The surface that this binder covers is a helical face of the target with two characters. One part is greasy and aromatic, fringed with acidic side chains. The other, formed where loops meet helix ends, offers small residues, exposed backbone and an arginine. The target is an Fe-S metabolism associated domain-containing protein from Verrucomicrobiota, and the binder is a minibinder of 94 residues.

Target sequence: MKADEKTLGCLVAFVFMTIQEKRDQLVEELMPFEDHFERFAYVIDRAKSVPPLADEYKIDTFLIKGCISQLWVFPQFKDGKCHYQADSDAAITKGTASLLCELYSDETPESVIALDPDFLADVGITQHLSPNRRNGLTSVRQKIKAYAELCLRNK
Starting binder sequence: SRRRRRRERLYRRALNDLRSKLRAYRRRPPGTAADRRRALEVLLRDIEDLYDIGARVLAANEATEDPAIVALDRRQLRRYARLREAIRRELRRV

This is the structural model for those sequences.
Amino acid sequence: MKADEKTLGCLVAFVFMTIQEKRDQLVEELMPFEDHFERFAYVIDRAKSVPPLADEYKIDTFLIKGCISQLWVFPQFKDGKCHYQADSDAAITKGTASLLCELYSDETPESVIALDPDFLADVGITQHLSPNRRNGLTSVRQKIKAYAELCLRNK
Amino acid sequence: SRRRRRRERLYRRALNDLRSKLRAYRRRPPGTAADRRRALEVLLRDIEDLYDIGARVLAANEATEDPAIVALDRRQLRRYARLREAIRRELRRV
């Protein structure tokens, strides 16, 4: 009568990966690099795989202000979950912002609000960004959180 | 070695992405001088940041690192420096 607890637990884990587990997977993706030179080369290469944001969404509403580069973050709420897309004309910025968008996408507003997003610092990305790029990523995190808060209030 | 081949592949892919952005700019430059300057400055900052990171890694590790890795890093930094200079030349023409 009772399901095998191990088998059931495995099925639940595949369906209900937590935002923390997703963060840990992203950290593990970046962990194998021996130094920050390799890591930043990887971030630039990773940006090539990020789908471009449709031109209709490259508007002032979604523009992150104060960046030398152009950086957009487009939020959506669908089926109780937040989704975020980033695009930029700068490869480093697109790569780093898209890592944040990937972490917070397909997550409930509650999960987005609750997770403190310091994983970029943990893998050594944040420390090697210029001040303008760091400020841009702070603004991305703020916009991600603000949108989740908006979604939570309008439930 | 596996280590050296992986490292070279990463650097080549990153370099090729930045090179392709400069080629795209040359094919279809933005219409205003201000937009041309901004596009080149964005690309320049990407290559300068990557170069500076690589130069710091090389300087920190040169005395103790595998000579094959040192040679690879020096070769890639020369390639990055050539792209950096090509972008600077374009910027001076704006």

On the target, the greasy part includes Phe33, Phe37, Phe40, Ala41 and Ile44, with Glu34, Asp35, Glu38 and Asp45 around it. The second part includes Ile68, Ser69, Asp89 to Ile92 and Arg133. The binder's helix 1 ran along the acidic fringe, its helix 2 spanned both parts, and its helix 3 touched Phe37 through Tyr80.

Every structure and every effect on binding described here was computed, by scoring the interfaces of predicted complexes, and none was measured. Each mutant was compared with the reference, the best design so far, and replaced it only if it ranked higher. The starting design was the first reference.

The first substitution was leucine 10 to tyrosine, in the middle of helix 1. The mutant is expected to be a much weaker binder. Leu10 had packed against the target's Phe33, Glu38 and Tyr42; Tyr10 touched Glu38 and Ala41 instead, and the binder shifted. Neighboring Arg7 lost its contacts with Glu38. The larger, more polar tyrosine probably did not fit the space that leucine had filled.

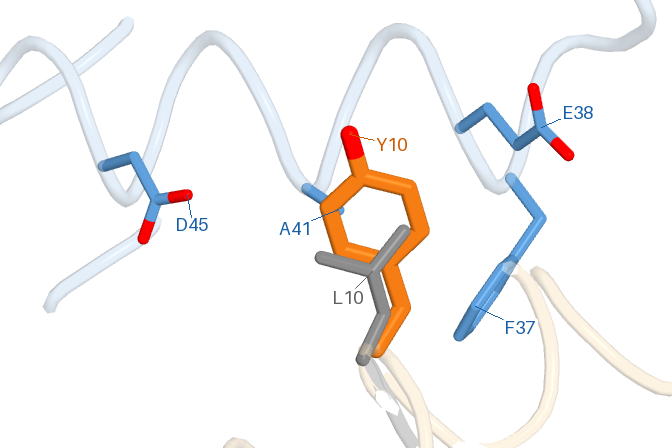
Leucine 10 to tyrosine, with the old side chain in gray, the new one in orange, and the target's Phe37, Glu38, Ala41 and Asp45 in blue. In every panel, a dashed line is a polar contact in that particular model; the text counts only contacts that most of the models share.

Next came arginine 6 to glutamate, near the start of helix 1. This substitution is predicted to be harmful. Arg6 had formed a salt bridge with the target's Glu38, whereas Glu6 made no lasting contact. A negative charge beside an acidic fringe is likely to be repelled. Arg38, on helix 2, also lost its contacts with Gln70 and Asp89, so the cost may not be purely local.

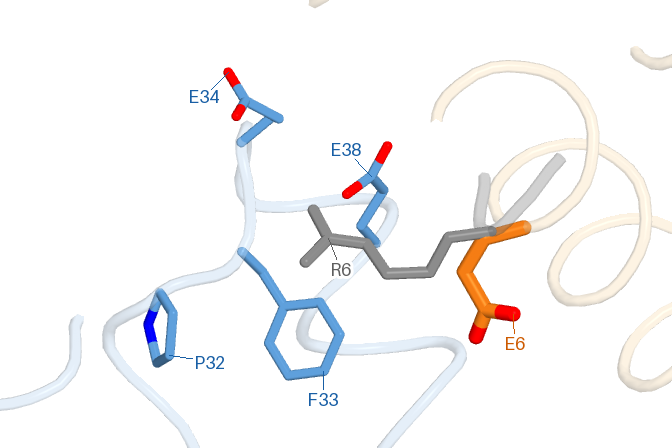
Arginine 6 to glutamate, near the target's Pro32, Phe33, Glu34 and Glu38.

One position along, arginine 7 was changed to histidine. The mutant ranked far lower than the reference. Arg7 had bridged two target acids, Asp35 and Glu38, through salt bridges. His7 still reached both, but through hydrogen bonds. Histidine is mostly uncharged at neutral pH, so the loss of a full positive charge may explain the drop.

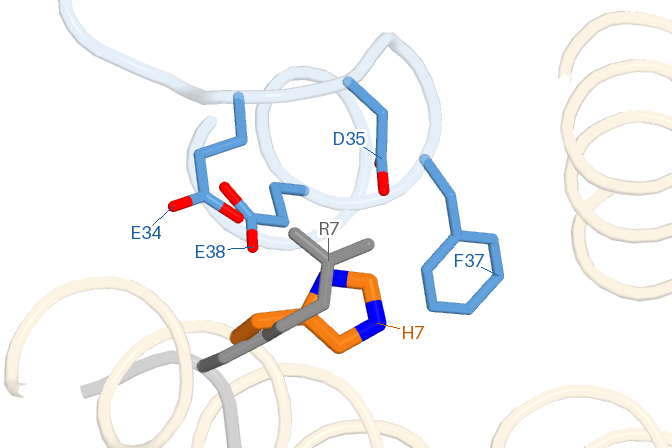
Arginine 7 to histidine, near the target's Glu34, Asp35, Phe37 and Glu38.

On helix 2, aspartate 49 to threonine was disfavored by the calculation. Asp49 had paired with the target's Arg133 in a salt bridge. Thr49 kept a hydrogen bond to that arginine and gained contact with Ile92, yet neither made up the difference. The likely reason is that threonine carries no negative charge to match the arginine.

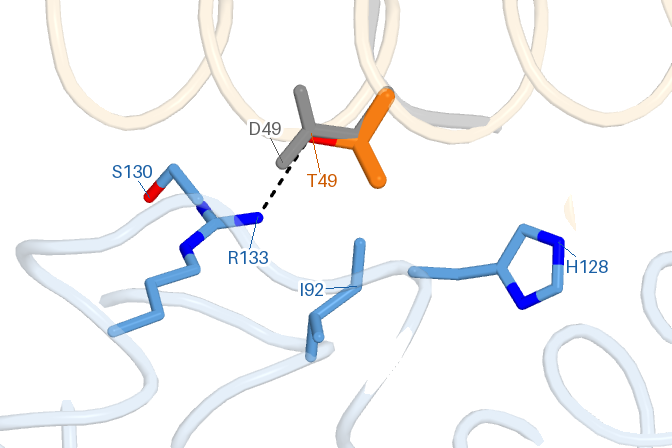
Aspartate 49 to threonine, near the target's Ile92, His128, Ser130 and Arg133.

The substitution of arginine 3 to alanine, at the beginning of helix 1, is expected to give a much weaker binder. Arg3 had lain against the target's Glu34 and formed a salt bridge with it. The position of Ala3 was not predicted with confidence, but alanine has neither the charge nor the length to replace that pairing, which probably accounts for the loss.

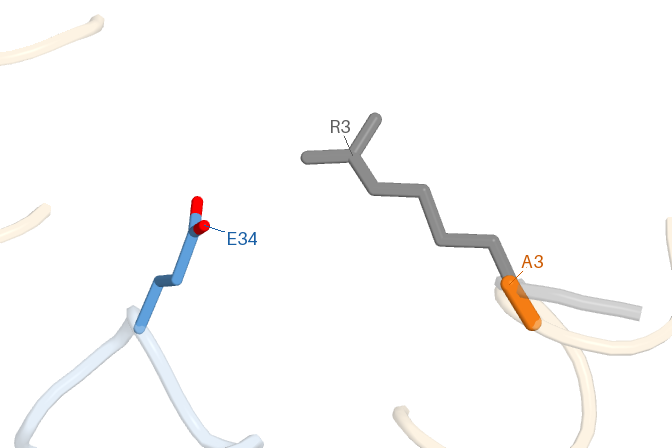
Arginine 3 to alanine, near the target's Glu34.

Leucine 50 to glycine, in the center of helix 2, is predicted to be strongly deleterious. Leu50 had sat against the target's Phe37, Phe40 and Ile44, and Gly50 kept no lasting contact with any of them. The binder also shifted, and Leu10 lost its hold on Phe33 and Tyr42. Removing a greasy side chain from a greasy surface plausibly cost much of the predicted binding.

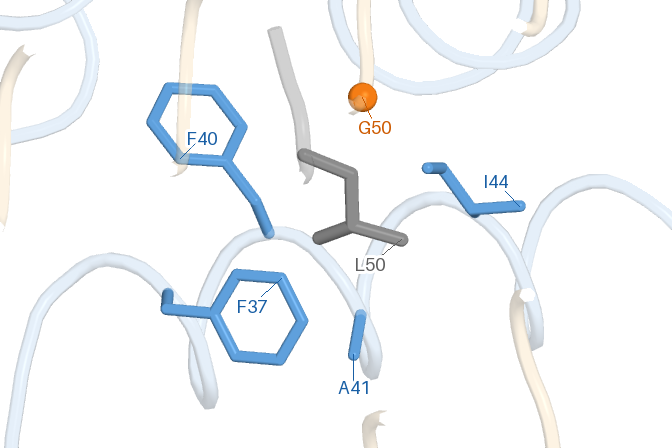
Leucine 50 to glycine, near the target's Phe37, Phe40, Ala41 and Ile44.

Position 10 was then revisited with leucine 10 to isoleucine. This mutant ranked lower than the reference. Ile10 still touched the target's Glu38 but no longer packed against Phe33 or Tyr42. Isoleucine is as greasy as leucine and equal in size, so the difference probably lies in its shape, which branches closer to the backbone.

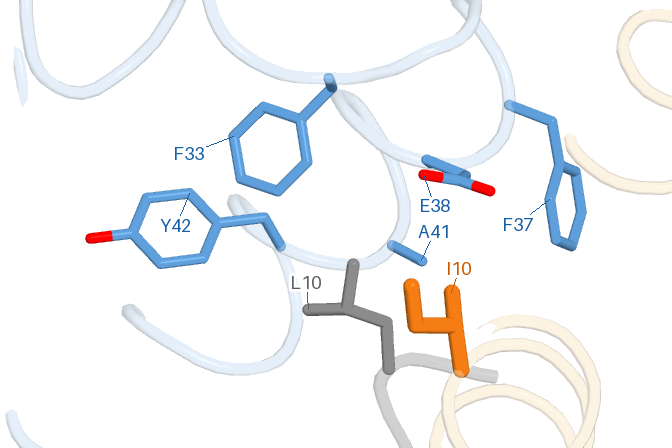
Leucine 10 to isoleucine, near the target's Phe33, Phe37, Glu38, Ala41 and Tyr42.

Isoleucine 53 to glycine, one helical turn after Leu50, was strongly disfavored by the calculation. Ile53 had packed against His36, Phe37 and Phe40 of the target. Gly53 only grazed the first two and lost the third. As at position 50, the missing greasy side chain is the likeliest cause, although Asp46 also lost some of its contacts with Ile92.

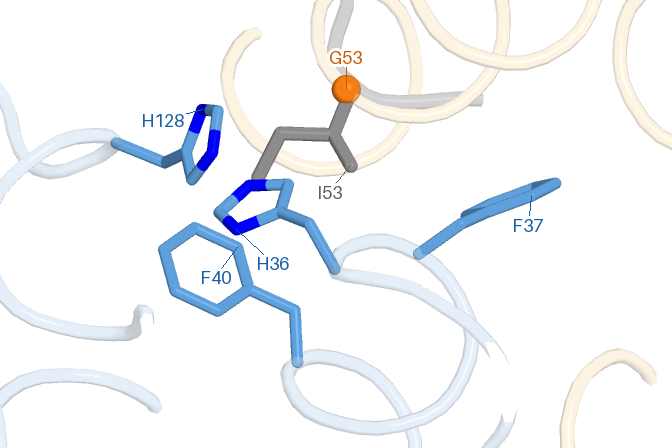
Isoleucine 53 to glycine, near the target's His36, Phe37, Phe40 and His128.

Further back on helix 2, aspartate 46 was replaced: aspartate 46 to threonine. The mutant is expected to be a far weaker binder. Asp46 had been unusually busy, packing against the target's Ala90, Ala91 and Ile92, hydrogen bonding to the backbone of the last two, and forming a salt bridge with Arg133. Thr46 kept none of this, and the binder settled in a different pose. Loss of the negative charge may have contributed.

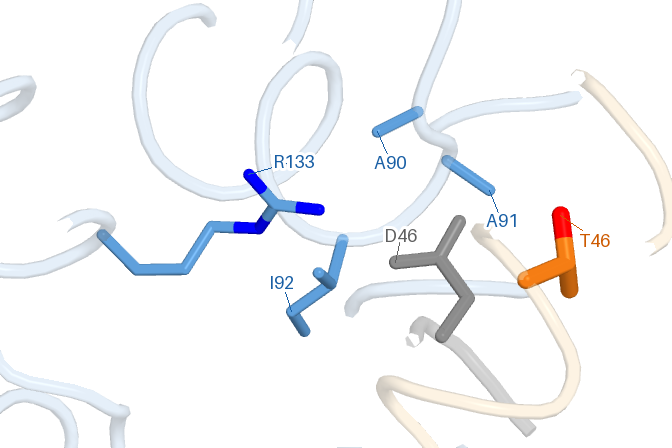
Aspartate 46 to threonine, near the target's Ala90, Ala91, Ile92 and Arg133.

Valine 42 to tyrosine, near the start of helix 2, is predicted to be very harmful. Val42 had nestled against Ser69, Asp89 and Ala90 of the target. Tyr42 actually gained contacts, with Ile68 and Gln70, and a hydrogen bond to the backbone of Ile68, but it left Ala90. Meanwhile Leu10 lost Phe33 and the target's own Tyr42. The bulk of tyrosine was perhaps too much for this spot.

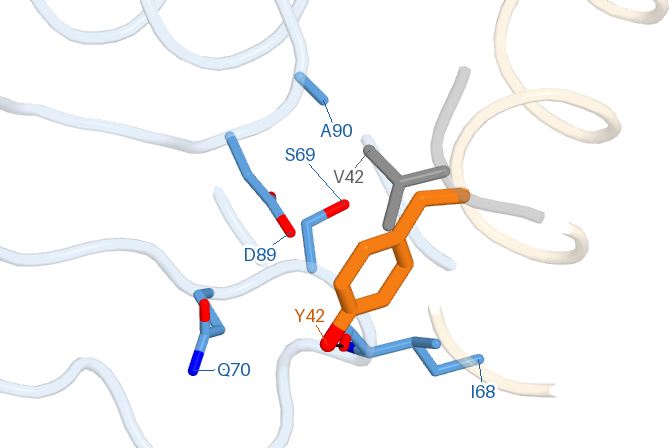
Valine 42 to tyrosine, near the target's Ile68, Ser69, Gln70, Asp89 and Ala90.

The next substitution was arginine 45 to asparagine, also on helix 2. It is predicted to be beneficial. Arg45 had packed against the target's Ile68 while lying close to Arg133, another positive charge. Asn45 gave up the contact with Ile68, and its backbone hydrogen bonded to Arg133. Relief from the repulsion between like charges is a reasonable explanation. This mutant became the new reference, so Asn45 was carried forward.

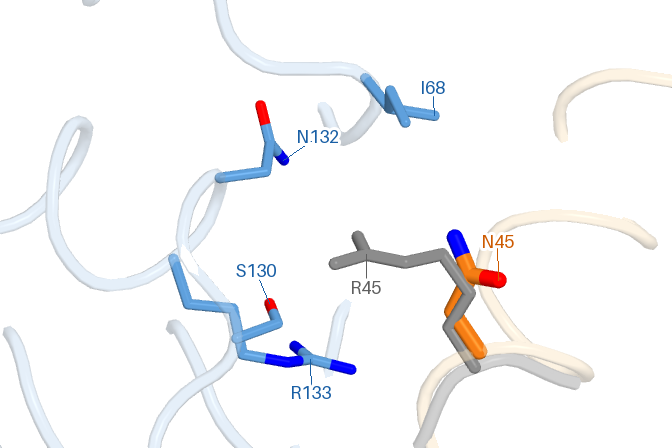
Arginine 45 to asparagine, near the target's Ile68, Ser130, Asn132 and Arg133.

Against that reference, arginine 6 to glutamine is predicted to be neutral. Arg6 now packed against the target's Phe33 as well as forming its salt bridge with Glu38; Gln6 lost the salt bridge and only brushed Phe33. Glutamate had been harmful here and glutamine was not, which suggests that the position tolerates losing a positive charge better than gaining a negative one. Arg6 stayed.

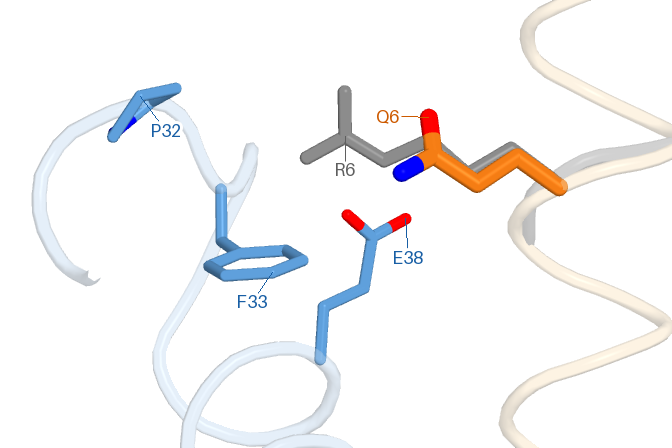
Arginine 6 to glutamine, near the target's Pro32, Phe33 and Glu38.

Aspartate 46 to tyrosine was heavily disfavored by the calculation. The network that Asp46 made with the target's Ala90, Ala91, Ile92 and Arg133 disappeared, and Tyr46 merely grazed Ile44. The binder shifted, and Arg7 lost its contacts with Glu38. Tyrosine is bulky and uncharged, so it probably could not stand in for a small acid.

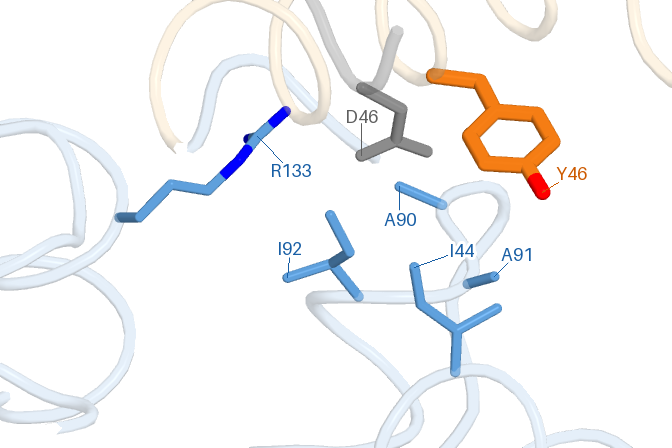
Aspartate 46 to tyrosine, near the target's Ile44, Ala90, Ala91, Ile92 and Arg133.

Arginine 19 to glutamine, on helix 1, is predicted to be harmless, with no real change in rank. Neither Arg19 nor Gln19 held a lasting contact with the target, so a neutral result is unsurprising. The reference kept its arginine.

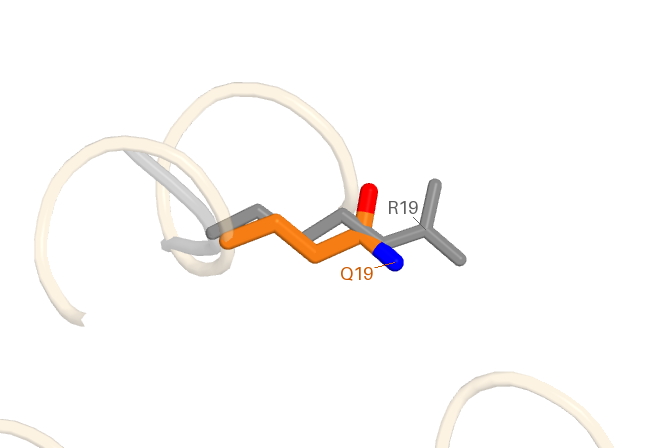
Arginine 19 to glutamine, with no target residue close enough to be drawn.

Tyrosine 11 to methionine, beside Leu10 on helix 1, is expected to make a stronger binder. In the reference, Tyr11 had packed only against the target's Phe37; Met11 covered Phe37, Glu38 and Ala41. Ala14 also gained contact with Ile44, and Asp17 formed a salt bridge with Lys48. Methionine is flexible and greasy, which may suit this surface. Met11 joined Asn45 in the new reference.

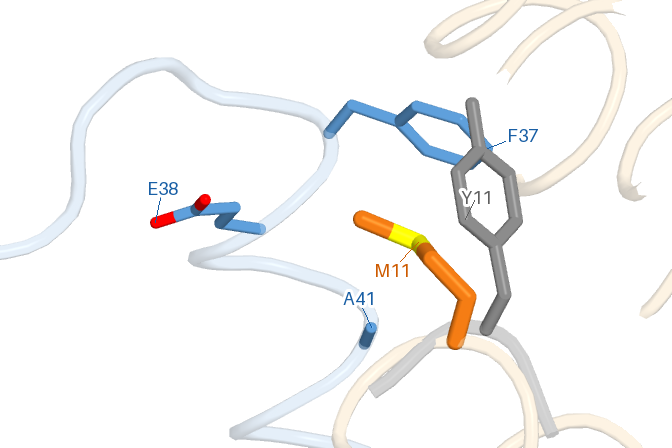
Tyrosine 11 to methionine, near the target's Phe37, Glu38 and Ala41.

With both changes in place, aspartate 46 to asparagine still ranked far lower. Asn46 is nearly the same size as aspartate and did hydrogen bond to the backbone of the target's Asp89 and Ala91. It lost the salt bridge with Arg133 and the packing against Ala90, Ala91 and Ile92, and the binder shifted. The missing negative charge is the simplest explanation.

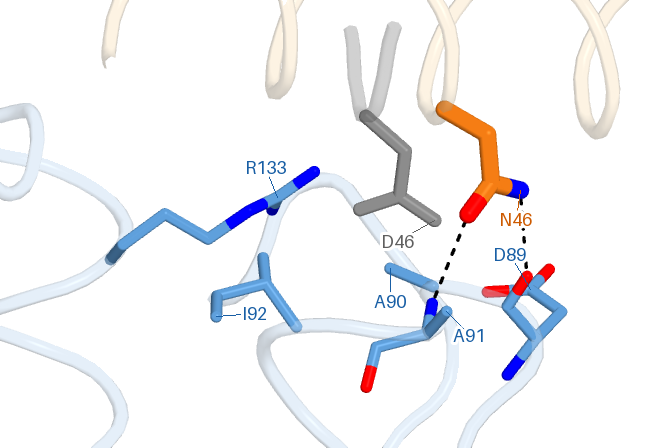
Aspartate 46 to asparagine, near the target's Asp89, Ala90, Ala91, Ile92 and Arg133.

Aspartate 17 to glycine, toward the end of helix 1, made almost no difference to the predicted binding. Asp17 had formed a salt bridge with the target's Lys48 but also sat near Asp45, a like charge. Gly17 only brushed Lys48. The favorable and unfavorable charge effects may roughly have cancelled. The reference was unchanged.

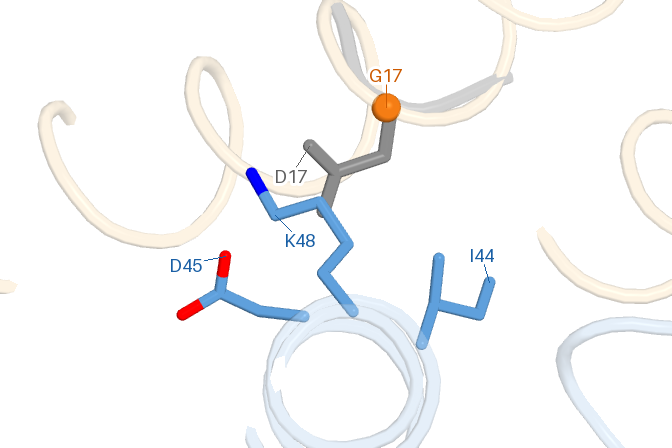
Aspartate 17 to glycine, near the target's Ile44, Asp45 and Lys48.

At the same position, aspartate 17 to asparagine is likewise predicted to be neutral. Asn17 packed against the target's Ile44 and Lys48 and hydrogen bonded to the backbone of Ile44, in place of the salt bridge. This again fits a position where charge brings little net gain, and Asp17 remained.

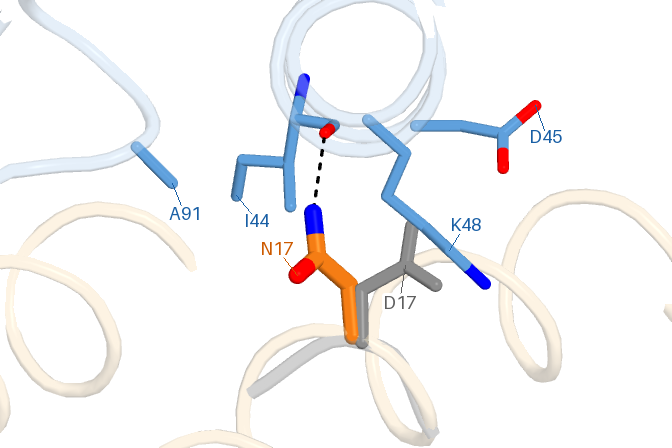
Aspartate 17 to asparagine, near the target's Ile44, Asp45, Lys48 and Ala91.

The best design overall was therefore the starting binder with two substitutions, arginine 45 to asparagine and tyrosine 11 to methionine. It is predicted to be a far stronger binder than the start.

Final binder sequence: SRRRRRRERLMRRALNDLRSKLRAYRRRPPGTAADRRRALEVLLNDIEDLYDIGARVLAANEATEDPAIVALDRRQLRRYARLREAIRRELRRV

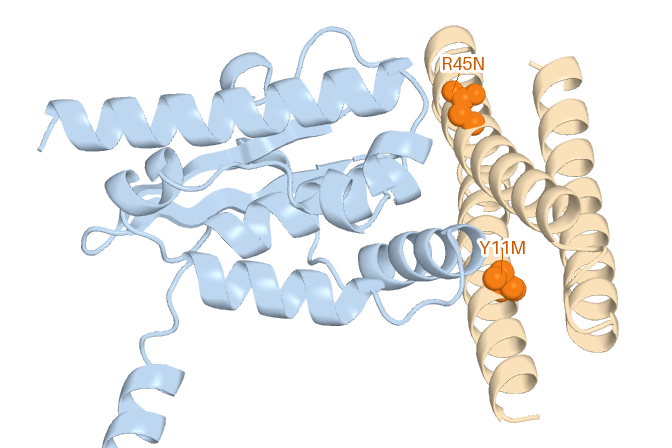
The whole final complex, with the target in pale blue, the binder in pale orange, and the two changed side chains, Asn45 and Met11, as orange spheres.

What does this target want from a binder? The predictions favor a greasy core facing Phe37, Phe40 and Ile44. Leucine at position 10 outranked both isoleucine and tyrosine, and methionine at 11 outranked tyrosine. Leu50 and Ile53 should stay greasy, though only glycine was tried at either, so other greasy residues remain untested. At 42, compact valine was favored over tyrosine.

Around that core, charge should oppose charge. Arg3 and Arg7 face target acids and appear important. Position 6 is more forgiving: glutamine was tolerated, but glutamate was not. Near the target's Arg133, the binder does best with acids at 46 and 49 and without an arginine at 45. Asp46 looks the most demanding, since threonine, tyrosine and asparagine all fared far worse, although each came with a changed pose that blurs the cause. Positions 17 and 19 seem free to vary, at least for the residues tried.

The things to avoid are negative charge facing the acidic fringe, positive charge crowding Arg133, bulky tyrosines at 10, 42 or 46, and gaps in the greasy core. A new contact is not a gain in itself: several mutants made new ones and still ranked lower.